# Mutating a nanobody against a winged helix-turn-helix protein

The starting design is a nanobody (VHH) that has no reliably predicted position on its target, a winged helix-turn-helix domain-containing protein from Pasteurellaceae. All structures and binding changes described here are computed, not measured in the lab.

Target: MENINPNEKQSQSQNAQILAFMQNGGRITSLEALEKFACLRLSARIKDLRDRGYAVCDEFITVPSGKRVKQYFIEVAE

Starting nanobody: EVQLVESGGGVVQPGGSLRLSCAASGFTDNDASMYWYRQAAGIERELIASITSDGTARYADSVKGRFTISRDNSENTMYLQMNSLRAEDTGLYYCVKQQYYSGDGESSRLVWGQGTLVTVSS

Structure prediction before any mutation:
């Protein structure tokens, strides 16, 4: 019945998992998205969420290796 | 500098209607997504509606079918038409817009208006 291709189905599952993580106070980088959710393209998932109206914020952080990476999050009330 | 000014709140009977407005100024990206949040006393803020630059709207289930979000990008203004209001819609309604900060520590964060009070009581 449903016409969703396998890549779109995986993206929708990843979108839901990443959204839930951030809504619960999580902050996520691309490496963490890969490790936690097998997500290779975090920025595409963030775009999907923003296109759906979720207020996803971001900032650059410095990780222990010294590299500057973008971390995404949803602001927690209070 | 960056500014969100809400208006249109007030006291209304159940089943009534109100239209909220939010004028934005000073933002880096005039087309950035905008949001309506509401907060009843003692409860965390609730995202009730969002609208993207191209006019795509999303709603919380609690307001879907009763509220309509819209925007006029040329006037940098967002609206919320609230119909069939209920007592549980009472609260402080916030206009929210994403602001982009540049530089070495660049980020995107939310800017919040001060809110406009909506009271639904019989």
């Amino acid at each position: 019945m449903e016409n969703i291709n396998p890549n779109e189905k995986q993206s929708q599952s990843q979108n839901a998992q990443i959204l839930a993580f951030m809504q619960n106070g999580g902050r996520i980088t691309s490496l963490e998205a890969l490790e936690k959710f097998a997500c290779l393209r975090l920025s595409a998932r963030i775009k999907d969420l923003r296109d759906r109206g979720y207020a996803v914020c971001d900032e650059f952080i410095t990780v222990p290796s010294g590299k500057r990476v973008k971390q995404y999050f949803i602001e927690v009330a209070e | 500098e960056v500014q969100l000014v809400e208006s249109g709140g007030g006291v209304v009977q159940p089943g009534g209607s109100l239209r909220l407005s939010c004028a934005a100024s000073g933002f880096t990206d005039n087309d950035a997504s905008m949001y309506w949040y509401r907060q009843a006393a003692g409860i965390e803020r609730e995202l009730i509606a969002s609208i993207t630059s191209d006019g795509t709207a999303r709603y919380a289930d609690s307001v879907k079918g009763r509220f309509t979000i819209s925007r006029d990008n040329s006037e940098n203004t967002m609206y919320l038409q609230m119909n069939s209001l209920r007592a549980e819609d009472t609260g402080l309604y916030y206009c929210v817009k994403q602001q982009y900060y540049s530089g070495d520590g660049e980020s995107s964060r939310l800017v919040w208006g001060q809110g406009t009070l909506v009271t639904v009581s019989s």

Each round mutates the template, meaning the best design so far. Residues are numbered sequentially along each chain, not by an antibody scheme, and belong to the nanobody unless marked as the target's.

## Round 1: E106→L/S107→K

Both residues lie in CDR3, the third binding loop, and neither has dependable contacts. E106→L/S107→K weakens predicted binding to the target. The loop loses an acid and gains a hydrophobic side chain and a base, but its placement remains too uncertain to explain the result.

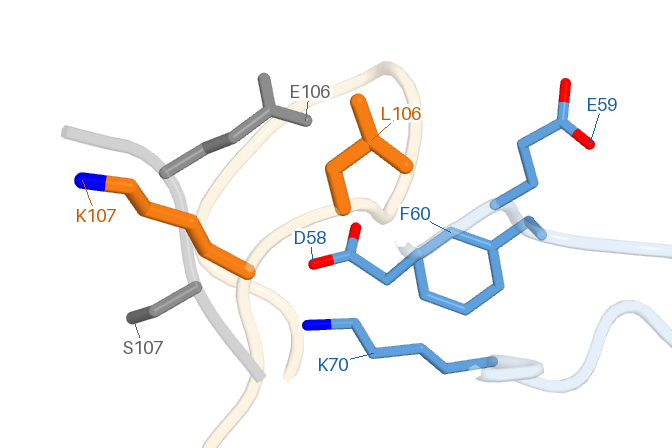
E106→L/S107→K near target D58, E59, F60 and K70 (blue), with old side chains in gray overlaid on the new pose and new ones in orange. Each close-up shows one of several predicted models, with close polar atoms joined by dashes; only those that persist from model to model count as bonds in the text.

## Round 2: R109→Y

R109, also in CDR3, has no established partner. With R109→Y, modelled binding comes out weaker than for the template. Trading a positive charge for an aromatic ring yields no settled complex, so no contact can be blamed.

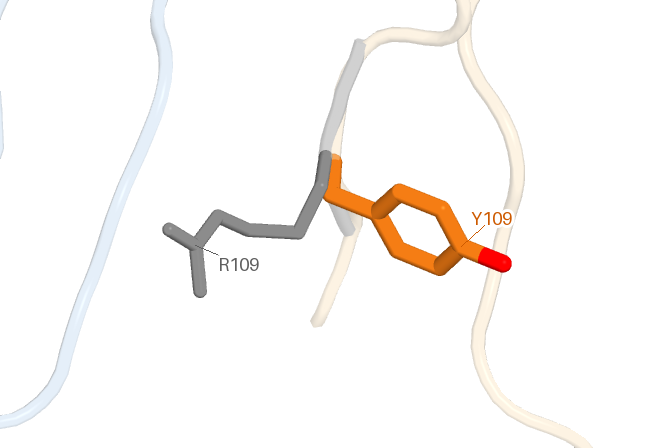
R109→Y, overlaid in the new pose, with no target residue near enough to draw.

## Round 3: S50→Y/R109→M

These mutations enlarge S50 in CDR2 and neutralize R109, both without assignable contacts. As a result, predicted affinity decreases. The binding mode is still unresolved, and the two effects cannot be separated.

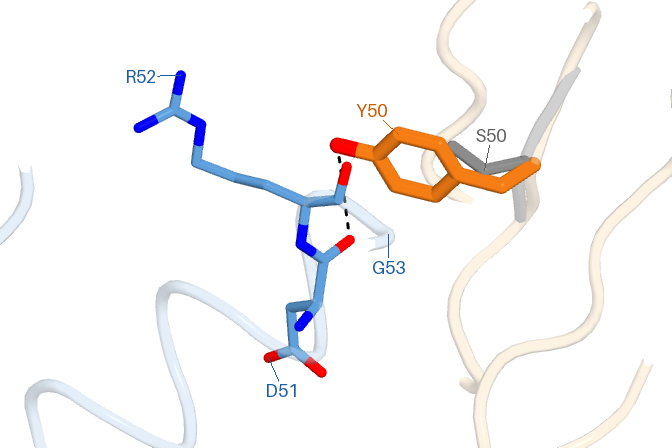
S50→Y, overlaid in the new pose, with target D51, R52 and G53.

## Round 4: E106→L/S108→M

Two polar CDR3 residues, their partners unknown, become hydrophobic. E106→L/S108→M weakens computed binding. The greasier loop finds no convincing position, and the starting design remains the template.

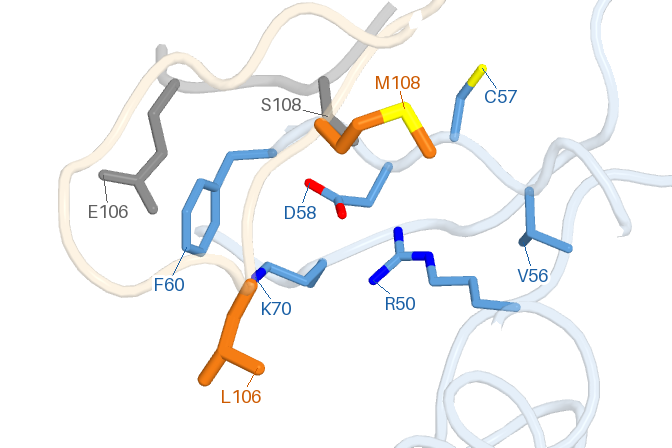
E106→L/S108→M with target R50, V56, C57, D58, F60 and K70.

## Round 5: S33→Q/S108→T

S33 in CDR1 and S108 in CDR3 have no defined contacts. With S33→Q/S108→T, predicted binding comes out stronger, and this design becomes the template.

The nanobody now takes a definite pose. T108 hydrogen-bonds to D58, on a target strand, through both backbone and side chain, including a bond between the two backbones. Q33 grazes target R50 and G53. Threonine's branched side chain favors extended conformations, which may help this pairing, though neither mutation is tested alone.

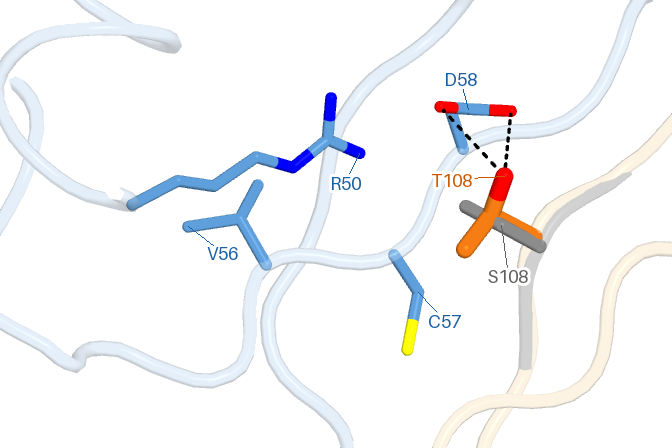
S108→T with target R50, V56, C57 and D58.

## Round 6: S50→P/G105→S

S50 rests against target G53, while G105 in CDR3 brushes target R68. After S50→P/G105→S, predicted affinity holds, and the template is kept. Both contacts persist, and the D104 backbone gains a hydrogen bond to target R68 without evident net benefit.

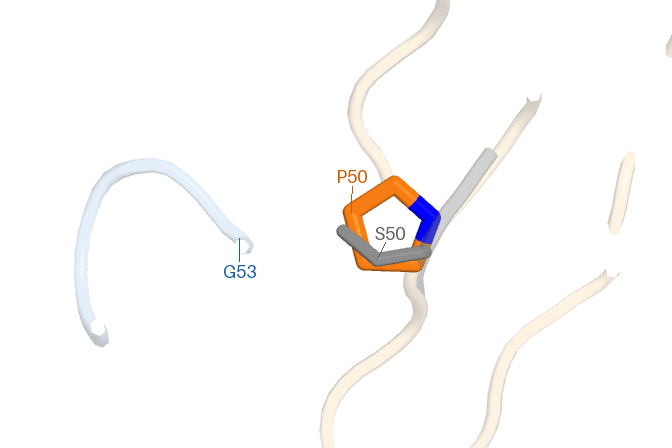
S50→P with target G53.

## Round 7: G105→P/T108→S

G105 only skims target R68, whereas T108 supplies the hydrogen bonds to target D58. G105→P/T108→S greatly weakens modelled binding and is dropped. The pose becomes unreliable. Proline restricts the backbone and serine lacks threonine's methyl group, so either could disturb this loop's shape.

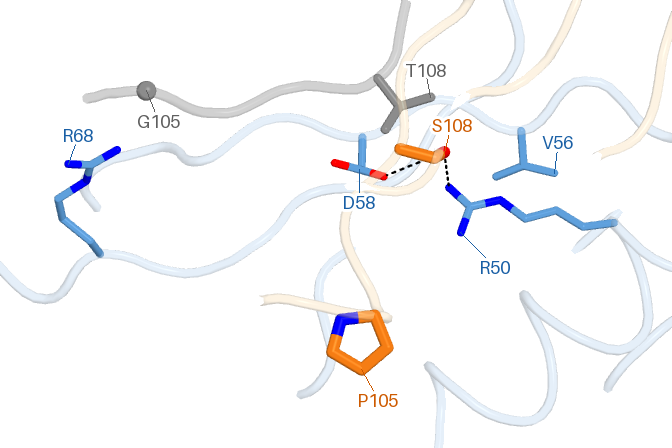
G105→P/T108→S with target R50, V56, D58 and R68.

## Round 8: R109→L

R109 forms salt bridges with target E59 and E75 and leans on target F73, but also sits near the positive target R27. With R109→L, predicted binding comes out stronger than for the template, and leucine is carried forward.

L109 lightly touches target C57, D58, E59 and F73. Exposed salt bridges often contribute little, and leucine may fit this partly nonpolar patch while avoiding repulsion. Removing the charge is probably not enough in itself, since the tyrosine and methionine variants did not help the starting design.

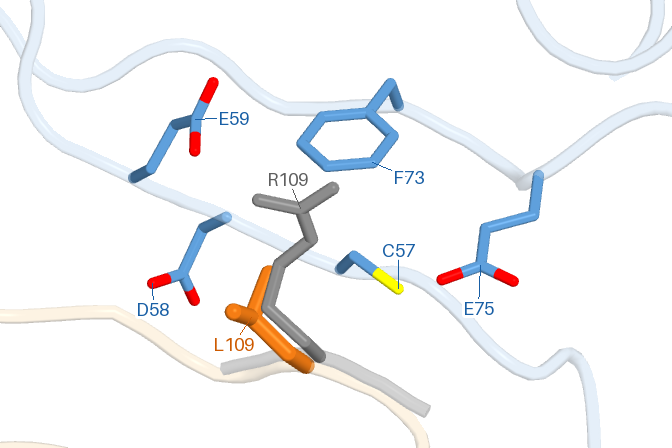
R109→L with target C57, D58, E59, F73 and E75.

## Round 9: Q33→L/L109→H

Q33 now hydrogen-bonds to the backbone of target R50, and L109 has its light contacts around target E59 and F73. As a result of Q33→L/L109→H, computed affinity decreases sharply, so the template stands. No trustworthy pose remains. Leucine cannot make glutamine's side-chain hydrogen bond, and histidine brings a polar ring to 109; either might be responsible.

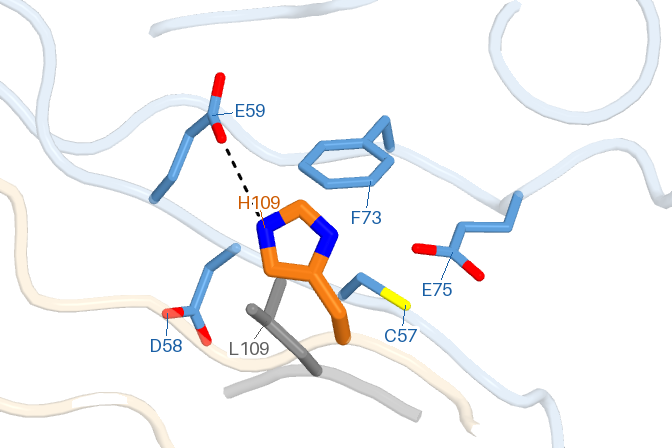
L109→H with target C57, D58, E59, F73 and E75.

## Round 10: Y35→N/L109→I

Y35 in CDR1 lies against target A55, while L109 grazes target C57 to E59 and F73. Y35→N/L109→I severely weakens predicted binding and is discarded. The nanobody again loses its defined position. Losing the aromatic ring is a plausible cause, although isoleucine's different branching could also matter.

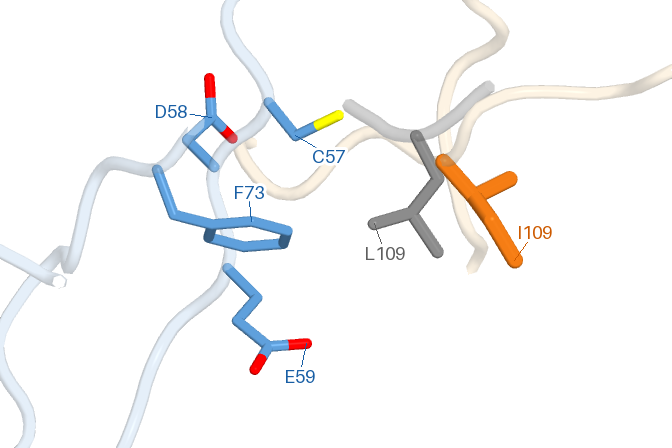
L109→I, overlaid on the template's pose, with target C57, D58, E59 and F73.

## Round 11: A32→G/R58→H

A32 in CDR1 has no consistent target contact. R58 in CDR2 packs against target R52 and hydrogen-bonds to its backbone. With A32→G/R58→H, modelled binding comes out stronger, and both mutations join the template.

H58 keeps the packing without that bond, and G32 still has no lasting partner. A mostly neutral histidine may be a better neighbor for the target's arginine, but glycine could also contribute by adjusting CDR1.

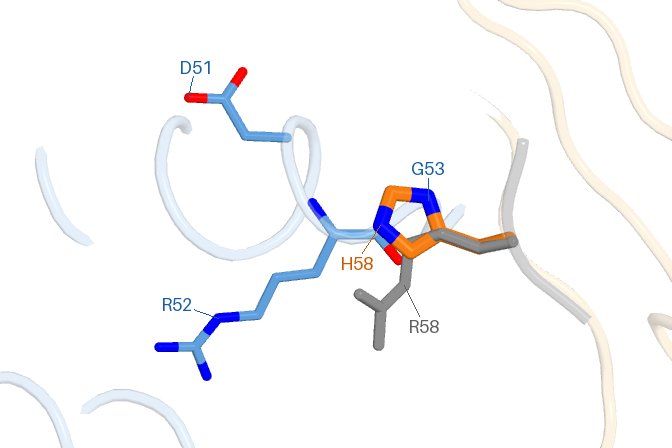
R58→H with target D51, R52 and G53.

## Round 12: Y35→F/D104→Y

Y35 sits against target A55, and D104 in CDR3 just reaches target R68. Following Y35→F/D104→Y, predicted affinity holds, and neither mutation is adopted.

F35 contacts target Y54 and A55, while Y104 stays marginal. S50 gains a hydrogen bond to the backbone of target G53, against which H58 now also packs. The ring at 35 appears to matter more than its hydroxyl.

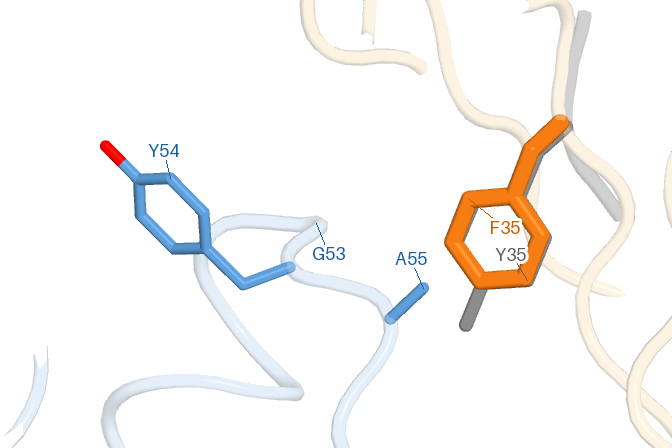
Y35→F with target G53, Y54 and A55.

## Round 13: D104→N/S107→T

D104 brushes target R68, and S107 rests on target E59. D104→N/S107→T weakens computed binding and is set aside. The replacements touch the same partners as before, so the contacts do not explain the loss.

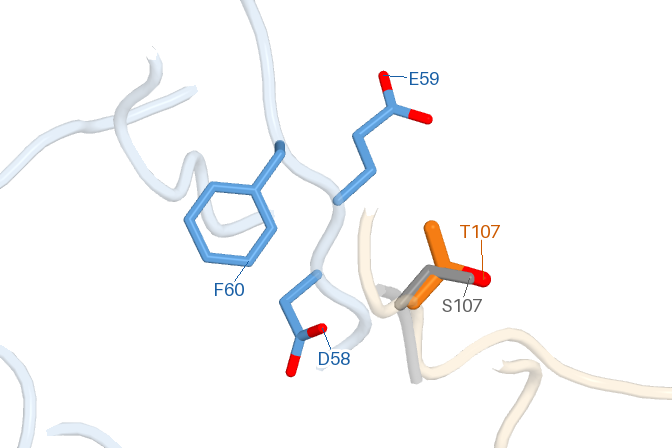
S107→T with target D58, E59 and F60.

## Round 14: G105→P

G105, in faint contact with target R68, is now mutated alone. With G105→P, predicted binding comes out far weaker than for the template, which is retained. The pose is no longer dependable. Because glycine touches so little, the likely cause is the shape that proline imposes on this particular loop sequence.

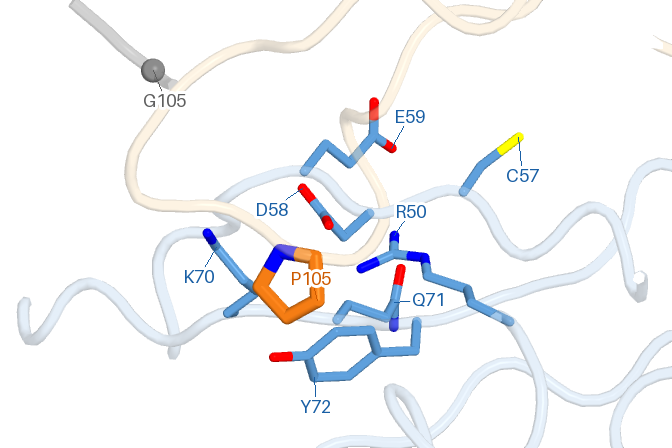
G105→P, overlaid on the template's pose, with target residues including C57, D58, E59 and K70.

## Round 15: D104→P/G105→P

Both of these CDR3 residues make only glancing contact with target R68. As a result of D104→P/G105→P, predicted affinity increases, and the pair enters the template.

P104 has no steady partner, but P105 packs against target F60, and E106 gains a salt bridge with target K70. Round 14 uses the same template, so P104 is what reverses the effect of P105. Adjacent prolines may hold the loop in a useful shape that P105 alone does not favor.

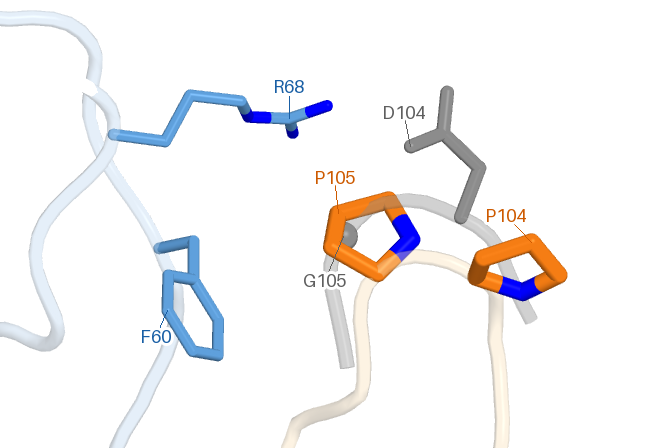
D104→P/G105→P with target F60 and R68.

## Round 16: E106→G/T108→S

E106 lies against target F60 and pairs with target K70, while T108 bonds to target D58. E106→G/T108→S weakens modelled binding and is not kept.

G106 merely grazes target E59 and F60, with no salt bridge. S108 preserves the backbone hydrogen bonds but loses the side-chain one. Either site could account for the decline.

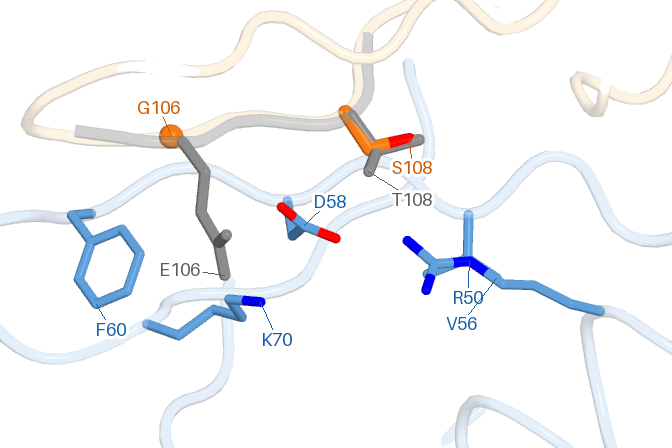
E106→G/T108→S with target R50, V56, D58, F60 and K70.

## Round 17: S107→G

S107 packs against target E59. With S107→G, predicted binding comes out about equal to the template's, and serine stays.

G107 only skims target D58 and E59. E106 gains a backbone-to-backbone hydrogen bond with target F60, but its salt bridge disappears, as do the packing of P105 and the side-chain bond of T108. The loop seems to exchange one set of interactions for a comparable one.

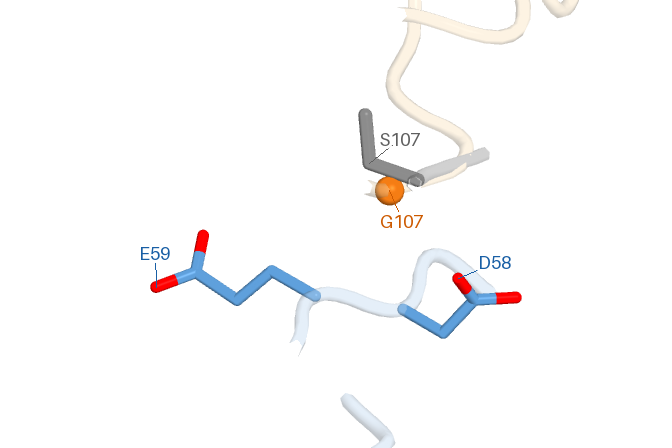
S107→G with target D58 and E59.

## The final design

The best design comes from round 15 and carries A32→G/S33→Q/R58→H/D104→P/G105→P/S108→T/R109→L. Its interface is modelled with confidence, and its predicted binding is far stronger than that of the starting nanobody.

Final nanobody: EVQLVESGGGVVQPGGSLRLSCAASGFTDNDGQMYWYRQAAGIERELIASITSDGTAHYADSVKGRFTISRDNSENTMYLQMNSLRAEDTGLYYCVKQQYYSGPPESTLLVWGQGTLVTVSS

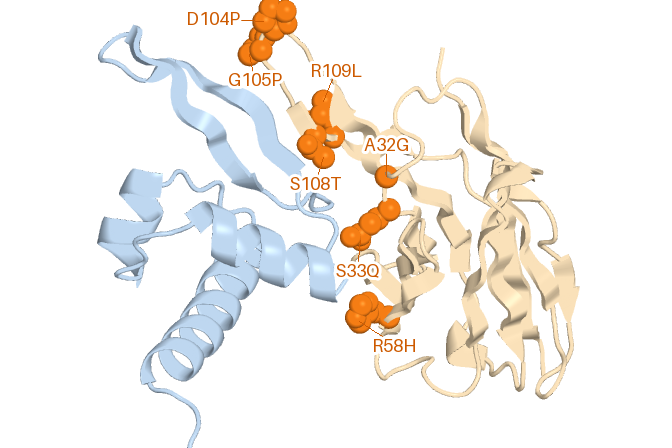
The final complex, with the target in pale blue, the nanobody in pale orange and the mutated side chains as orange spheres.

## What this target wants from a binder

The predictions favor a CDR3 that lies along the target strand from C57 to F60. Threonine at 108 bonds to target D58, serine at 107 meets target E59, and glutamate at 106 reaches target F60 and K70. Leucine is preferred to arginine at 109, despite the lost salt bridges, and paired prolines suit 104 and 105.

Along target R50 to A55, the favored design combines polar and aromatic side chains. Q33 and H58 hydrogen-bond to the backbones of target R50 and D51, respectively, and H58 also rests on target R52. A compact residue at 50 meets target G53, and a ring at 35, tyrosine or apparently phenylalanine, covers target A55.

Several positions that were never mutated complete the modelled interface. L110 contacts target A55, C57 and E75. In the framework, L47 rests on target Y54, while target E75 takes a salt bridge from R45 and a hydrogen bond from W112.

The predictions disfavor proline at 105 without proline at 104. They also argue against Q33→L/L109→H, Y35→N/L109→I, D104→N/S107→T and E106→G/T108→S, although these warnings apply to the pairs, since their members were not tested separately.